Student: The target is the TAR DNA-binding protein 43 N-terminal domain-containing protein from Meloidogyne, possibly just one domain of it, and its site is a patch of strands and loops.

The target sequence is: MSEQRFVKVREDGEIVAVPLSPTGELSLHMLKIAFPRAYGLKYTDQIVPTRPNPSKYLVYFDGKEFFSDPIAGWNGIFEVMCTPPPPSPPRRPMSGILS

The starting design, a 91-residue minibinder, is: SEAEVIRRQREFLLRIVPDLLPTIEREEPRALEPFYGDYDRLYGRVKKYREQVLAAKSPAELKRAFDKLNRVHVEAQDLKAENEAAAAALQ

Co-folded model of the target and the binder:
């Protein structure tokens, strides 16, 4: 039986399945296809007894292509961290108005 | 290149810093009062570790700074949950 090679990623209420690489890593590139402003991930430690708001742990990015594997693996639902939408461009007056 | 990896690791870390501490804005200040010092200490640690991110010159230094920031993030969430429970008990 071939394994499912996806990770479930949530932004607010929306869950998207993001494919893992053939070797089981999550790339920033693939994450950005689903979430263009993504820069990070969080997960809940499922080993610790659950409380109403369980703490979330950050996932490290290796600075190359991949997020580091979480201790408990890629099971469960991960929360994506996204930059805010760009603000409206500042309204620049014509250059030289003040000079 | 290693310099580009370091730059991207630093960019990643600097981008997560604003998300590390939960908002401590509460409509009922009494719930915040017992925790004010603890929040202040966590904020100071975030500032300290952010300085370590800016000063880091190797992937190992950046990973260590990340581990410290991740720990602060968890502690901040625990403190926020305790503060929220205390506020609810006052209602």
């Amino acid at each position: 039986m071939s394994e499912q090679r996806f990770v479930k990623v949530r932004e607010d209420g929306e869950i998207v399945a993001v494919p893992l690489s053939p070797t089981g890593e999550l790339s920033l590139h693939m994450l950005k296809i689903a979430f263009p402003r993504a820069y990070g991930l969080k997960y809940t430690d499922q080993i610790v007894p659950t409380r109403p708001n369980p703490s979330k742990y950050l996932v490290y990015f290796d600075g190359k292509e991949f997020f580091s594997d979480p201790i408990a693996g890629w099971n469960g639902i991960f929360e994506v961290m996204c930059t805010p939408p760009p603000p409206s461009p500042p309204r620049r007056p014509m250059s030289g108005i003040l000079s | 290149s290693e310099a580009e990896v370091i730059r991207r690791q630093r960019e990643f870390l600097l981008r997560i810093v604003p998300d590390l501490l939960p908002t401590i804005e509460r409509e009922e200040p009494r719930a915040l009062e017992p925790f004010y010092g603890d929040y202040d200490r966590l904020y100071g640690r975030v500032k300290k570790y952010r300085e370590q991110v800016l000063a880091a010159k190797s992937p190992a230094e950046l990973k260590r700074a990340f581990d410290k920031l991740n720990r602060v993030h968890v502690e901040a969430q625990d403190l926020k949950a305790e503060n929220e429970a205390a506020a609810a008990a006052l209602q």

How do they meet?

Tutor: Binder helices 1 and 3 lie against the target loop running from S55 to K64, and helix 1 also reaches target Y39 on a strand. All the structures and outcomes here are computed predictions about the interface, not measurements. Each candidate is built on the working design, the best so far, and compared with it.

Student: What happens with L13->F and L20->V in helix 1, plus Q77->E in helix 3?

Tutor: This candidate is expected to be a much weaker binder, with no reliable placement on the target. Binder Q77 originally rests on target S55 and hydrogen-bonds to the K56 backbone, while the leucines only graze the target. Glutamate lacks glutamine's hydrogen-bond donor, which may matter, but the edits cannot be separated.

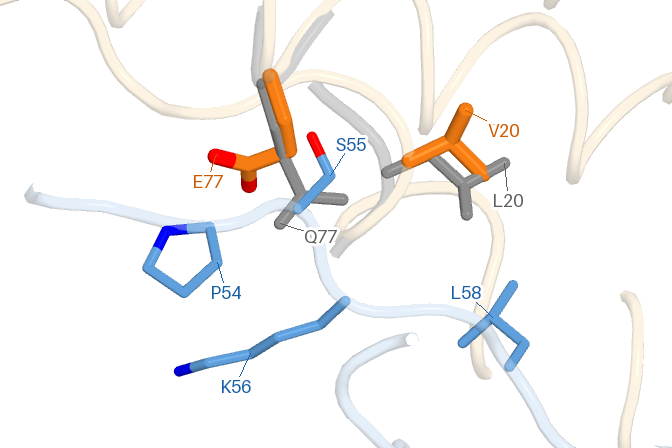
Q77->E and L20->V on the earlier pose near target S55, K56 and L58, with old side chains gray, new ones orange and target residues blue. Here and below, any dashes link polar atoms that lie close in one sampled model; only those that persist from model to model count as bonds in the text.

Student: What about R8->F, R15->K and H73->Q?

Tutor: A much weaker binder is expected, without a dependable pose. In the working design, binder R8 hydrogen-bonds to the target's K64 backbone, R15 lies against target Y39 and T83, and H73 bonds to target K42. Disturbing both helices at once may remove too much support.

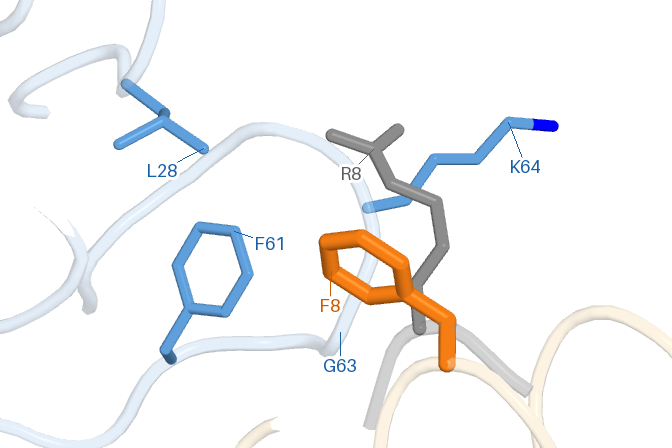
R8->F near target F61, G63 and K64.

Student: How do F12->Q and N70->L fare?

Tutor: The pair is expected to give a far weaker binder, and its position is uncertain. Binder F12 normally sits against target Y60 and F61, and binder N70 hydrogen-bonds to the target's L58 backbone. Glutamine gives up the aromatic surface and leucine's side chain cannot make that bond, so either could be responsible.

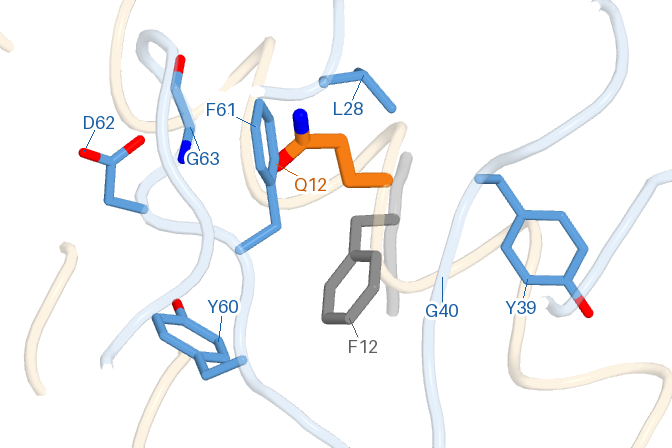
F12->Q on the earlier pose, near target Y39, Y60 and F61.

Student: And L62->M with K63->V, in helix 3?

Tutor: That candidate is expected to be a much weaker binder. Binder position 62 still skims target Y60 and position 63 still leans on it, so the contacts don't explain the drop. Valine's poor fit to helices is one possibility.

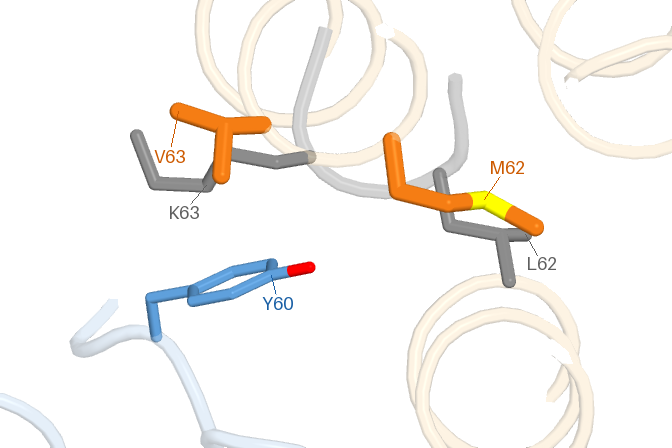
K63->V and L62->M beside target Y60.

Student: What comes of R15->N, L79->V and N83->D?

Tutor: This is expected to be a stronger binder, and it becomes the working design. Binder N15 gives up arginine's contact with target T83 but stays against Y39, now hydrogen-bonding to it through the binder backbone. Binder I16 moves from target Y39 and M81 to L58, and binder H73 gains a bond to the target's K56 backbone. Positions 79 and 83 make no lasting contact, so N15 is the likeliest contributor, though it is not isolated.

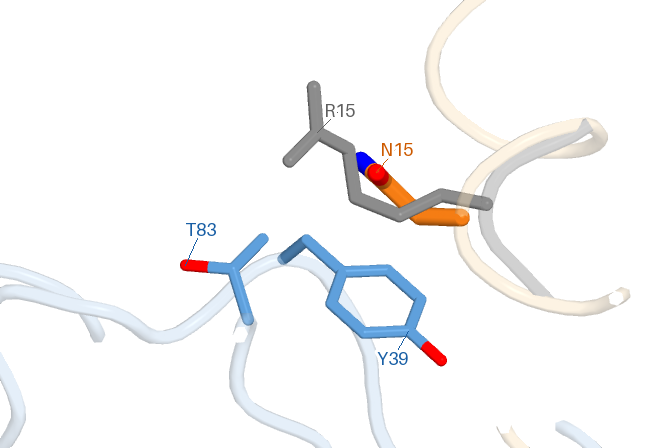
R15->N near target Y39 and T83.

Student: What about N15->G, D19->Y and V79->L?

Tutor: The prediction is a much weaker binder, in a shifted pose. Binder Y19 reaches target M81, C82 and P85 but loses aspartate's hydrogen bond to Y39. Binder G15 keeps its backbone bond, yet neither it nor F12 now nestles against target Y39. The new contacts may not repay a poorer fit there, and glycine may loosen the helix.

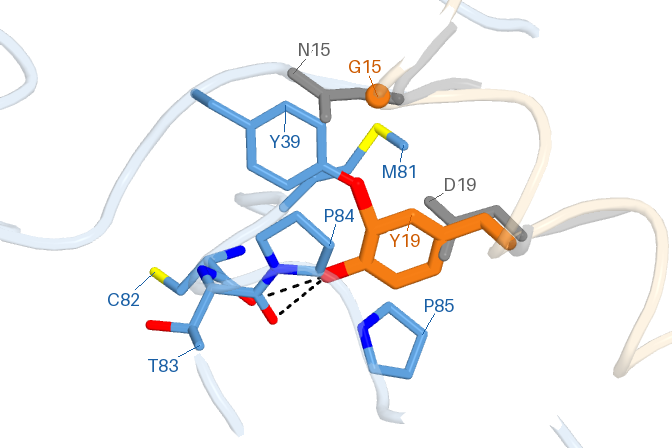
D19->Y and N15->G near target Y39, M81, C82 and P85, with the old binder laid onto the new pose.

Student: Suppose the edits are Q9->M, F66->A and H73->N?

Tutor: Then a far weaker binder is expected, with no trustworthy pose. Binder F66 covers target L58, V59 and Y60, a span too wide for alanine. Methionine cannot reproduce binder Q9's hydrogen bonds to target Y60 and D62, and N73 may fall short of the target's K56 backbone. Any of these could contribute.

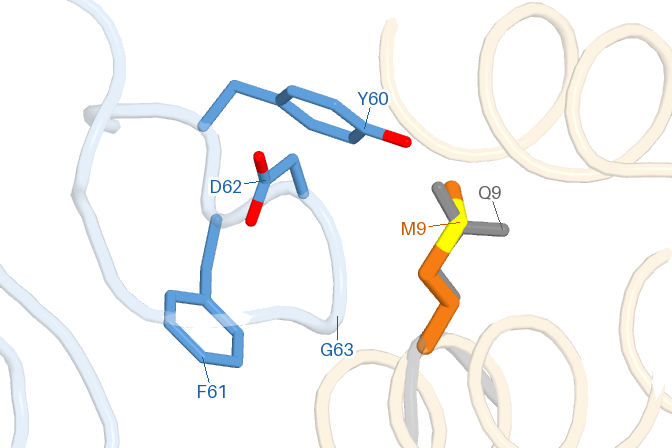
Q9->M on the earlier pose, near target Y60, D62 and G63.

Student: How does N15->D with F66->H do?

Tutor: It too is expected to be a much weaker binder, and it cannot be placed reliably. Aspartate would put a charge beside target Y39, while histidine offers target L58, V59 and Y60 a smaller, more polar ring. Both plausibly suit these largely nonpolar surfaces less well.

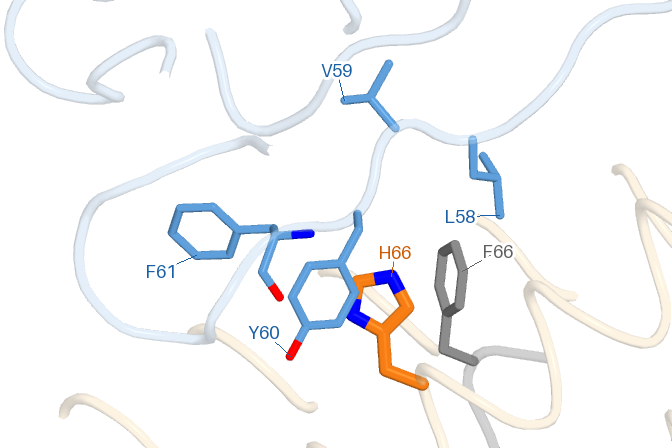
F66->H near target L58, V59 and Y60.

Student: And N15->V alone?

Tutor: That single edit is expected to make a much weaker binder. Binder N15 lies against target Y39 and bonds to it through the backbone, whereas the valine candidate has no settled pose. Valine branches close to the backbone, which may strain the helix or crowd the tyrosine.

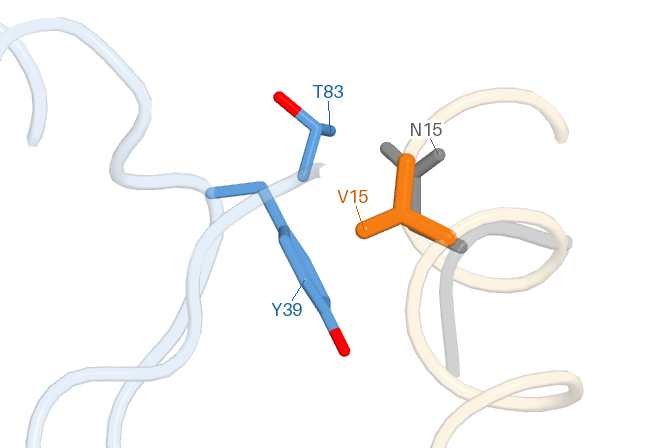
N15->V on the earlier pose, near target Y39 and T83.

Student: What do V5->Q and R8->G do, early in helix 1?

Tutor: Together they are expected to yield a stronger binder, and both carry forward. Binder Q5 keeps valine's contact with target K64 and adds a hydrogen bond to the D62 backbone, which binder Q9 releases. G8 only brushes target G63, giving up arginine's packing and backbone bonds. The arginine thus appears dispensable here, but the gain cannot be assigned to either edit.

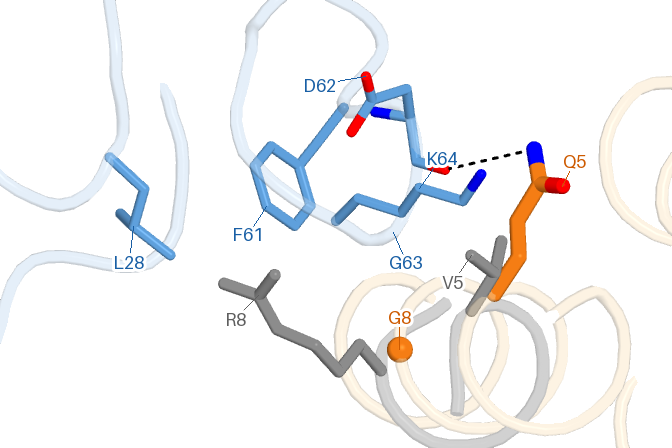
V5->Q and R8->G near target F61, D62, G63 and K64.

Student: What about K63->I, in helix 3?

Tutor: A weaker binder is expected. Isoleucine still meets target Y60, but binder Q5 loses its bond to target D62, and Q9 its contact with target G63. Lysine's flexible chain may fit better than a side chain branched near the backbone, which would also agree with the valine candidate at this position.

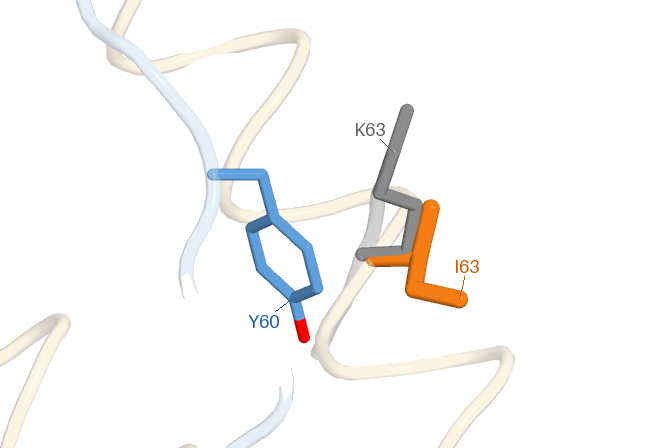
K63->I beside target Y60.

Student: And E4->R, in helix 1?

Tutor: Predicted binding is about the same, so the working design keeps E4. Either side chain only grazes target G63, probably too lightly for the charge reversal to matter.

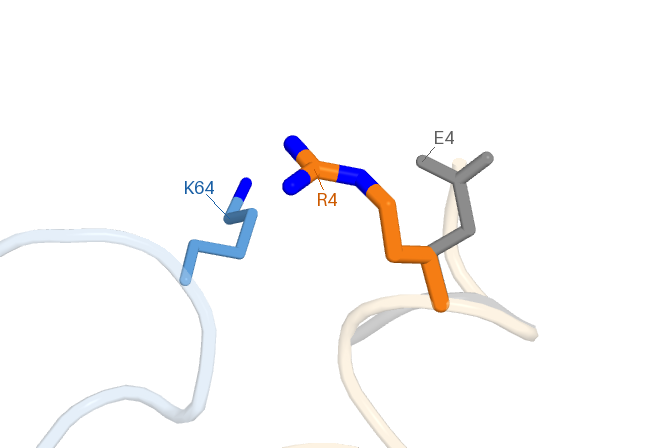
E4->R near target K64.

Student: How about Q5->V with N15->H?

Tutor: This candidate is expected to be a weaker binder. Binder V5 keeps target K64 but loses the D62 backbone bond, and binder Q9 switches its hydrogen bond from target Y60 to D62. H15 holds target Y39 and adds T83, yet binder F12 loses Y39. These rearrangements may be the cost, with either edit a possible cause.

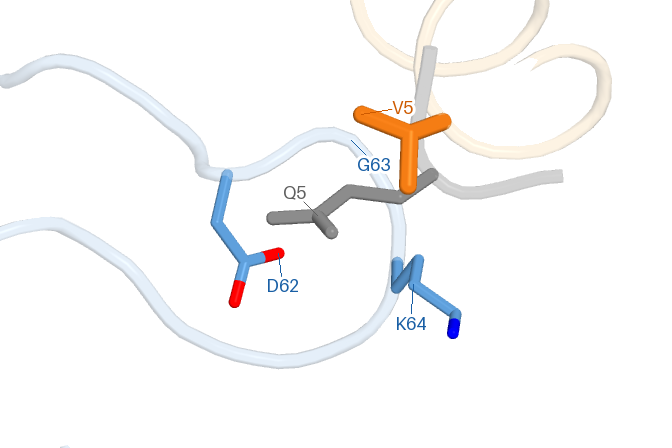
Q5->V near target D62, G63 and K64.

Student: What does E4->H give?

Tutor: It is expected to be neither a stronger nor a weaker binder, and is not kept. Histidine, like glutamate, hardly reaches target G63, suggesting a tolerant position at the rim.

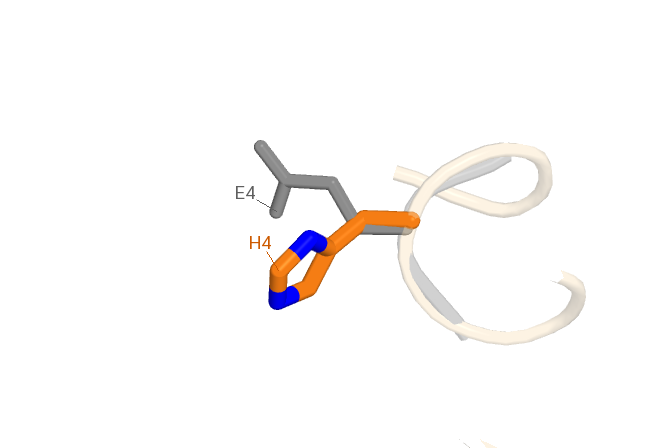
E4->H, with no target residue close enough to be drawn.

Student: What about D19->N in helix 1 and L69->I in helix 3?

Tutor: The expected result is a weaker binder. Binder N19 still hydrogen-bonds to target Y39 but leaves M81, while position 69 remains marginal to target L58. Binder F12 and I16 also lose their contacts with target Y39 and L58, respectively. Helix 1 seems less well seated, though either edit could cause that.

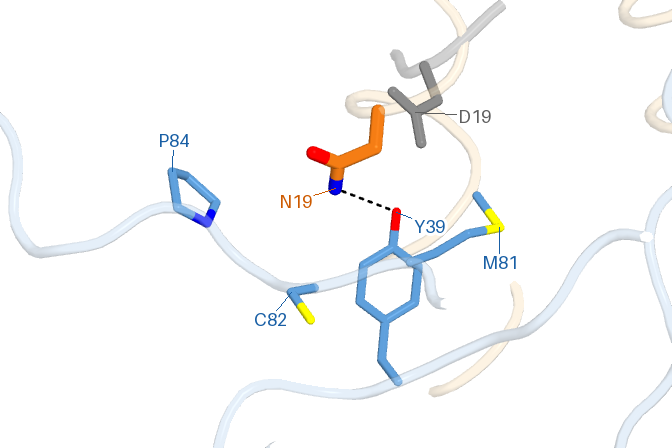
D19->N near target Y39 and M81.

Student: And N15->A, F66->W and L69->F together?

Tutor: They are expected to produce a much weaker binder, lacking a credible pose. Alanine trims the side chain that meets target Y39, and the larger rings might crowd each other around target L58. Without a pose, that remains a guess.

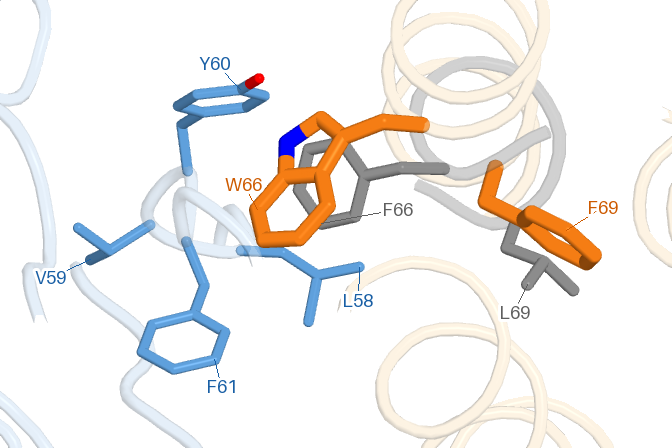
F66->W and L69->F near target L58, V59 and Y60.

Student: How do G8->I, F66->M and N70->I turn out?

Tutor: Here a far weaker binder is expected, with its placement unresolved. Isoleucine at 70 cannot make asparagine's hydrogen bond to the target's L58 backbone, methionine removes the neighboring binder ring, and I8 adds bulk near target G63. The helix 3 edits may jointly loosen the hold on that loop.

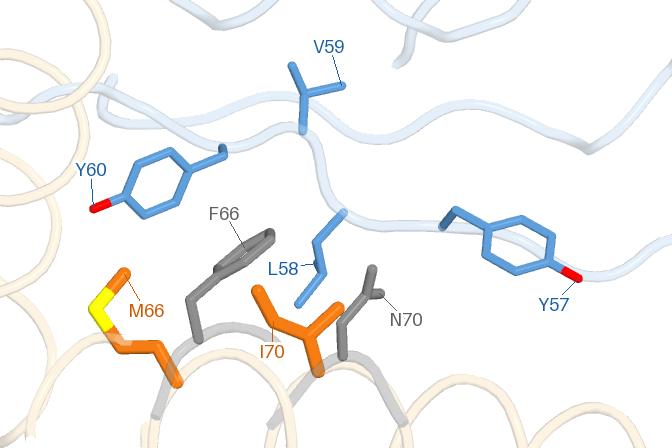
N70->I and F66->M on the earlier pose, near target Y57, L58, V59 and Y60.

Student: What happens with P18->R, in helix 1?

Tutor: This candidate is expected to be a stronger binder and becomes the working design. Proline has no lasting target contact, whereas arginine lies along target T83 and P84. Binder D19 also settles against target Y39, D78 hydrogen-bonds to target S55, and A81 meets target R51. The long side chain probably extends the interface, and removing proline may also relax the backbone.

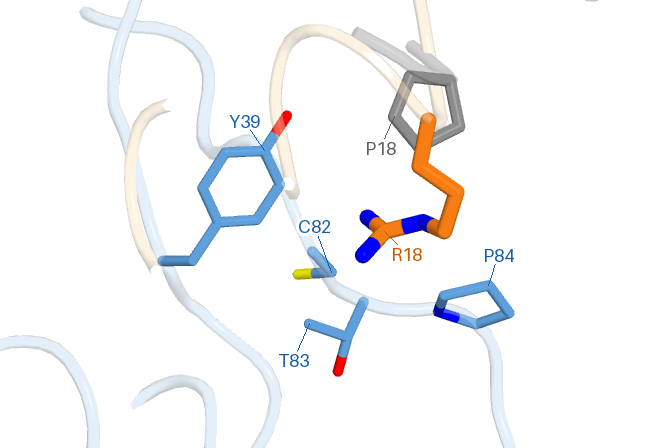
P18->R near target Y39, T83 and P84.

Student: And F66->M by itself?

Tutor: It is expected to be a weaker binder, so F66 stays. Methionine keeps target Y60 but loses L58 and V59, and binder F12 also slips off target Y60. A flat ring seems to cover this patch better than a flexible chain does.

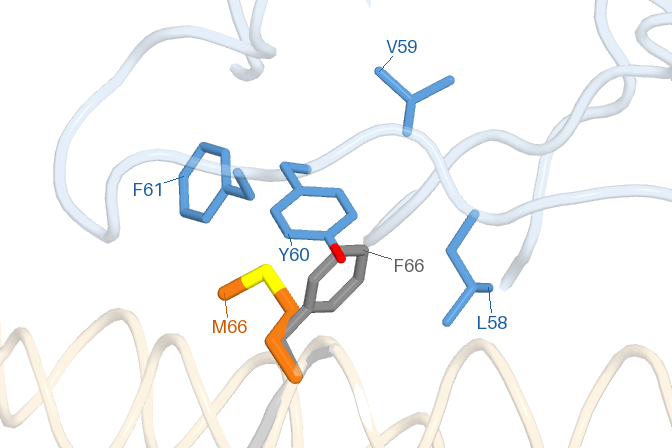
F66->M near target L58, V59 and Y60.

Student: Which design comes out best overall?

Tutor: The one carrying V5->Q, R8->G, R15->N, P18->R, L79->V and N83->D. It is expected to be a much stronger binder than the start, and its interface is predicted with confidence.

Its sequence is: SEAEQIRGQREFLLNIVRDLLPTIEREEPRALEPFYGDYDRLYGRVKKYREQVLAAKSPAELKRAFDKLNRVHVEAQDVKAEDEAAAAALQ

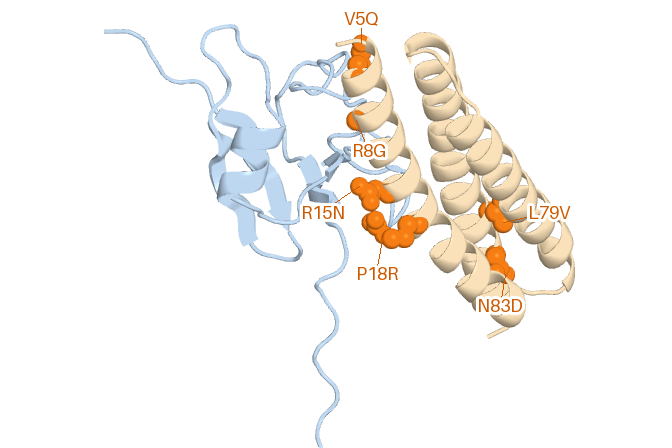
The whole final complex, with the target pale blue, the binder pale orange and side chains that differ from the start as orange spheres.

Student: So what does this target want from a binder?

Tutor: The predictions favor a nonpolar center over target L58 to F61, supplied by binder F12, I16 and F66, with flexible K63 against target Y60. Single edits support F66 and K63, while the case for F12 and I16 rests mainly on their contacts.

Around that center, they favor polar side chains that bond to the target loop's backbone: binder Q5 to target D62, N70 to target L58, and H73 and Q77 to target K56. Binder D78 adds a salt bridge to target R51. Binder N15 and D19 suit target Y39, and a long arginine at 18 reaches target T83 and P84. Of these polar choices, only N15 and R18 have single-edit support.

The predictions disfavor valine at binder position 15, branching near the backbone at 63, and replacing phenylalanine at 66. Combinations that make binder Q9 or N70 nonpolar also fare poorly, so the favored design keeps those hydrogen-bonding side chains around its aromatic center.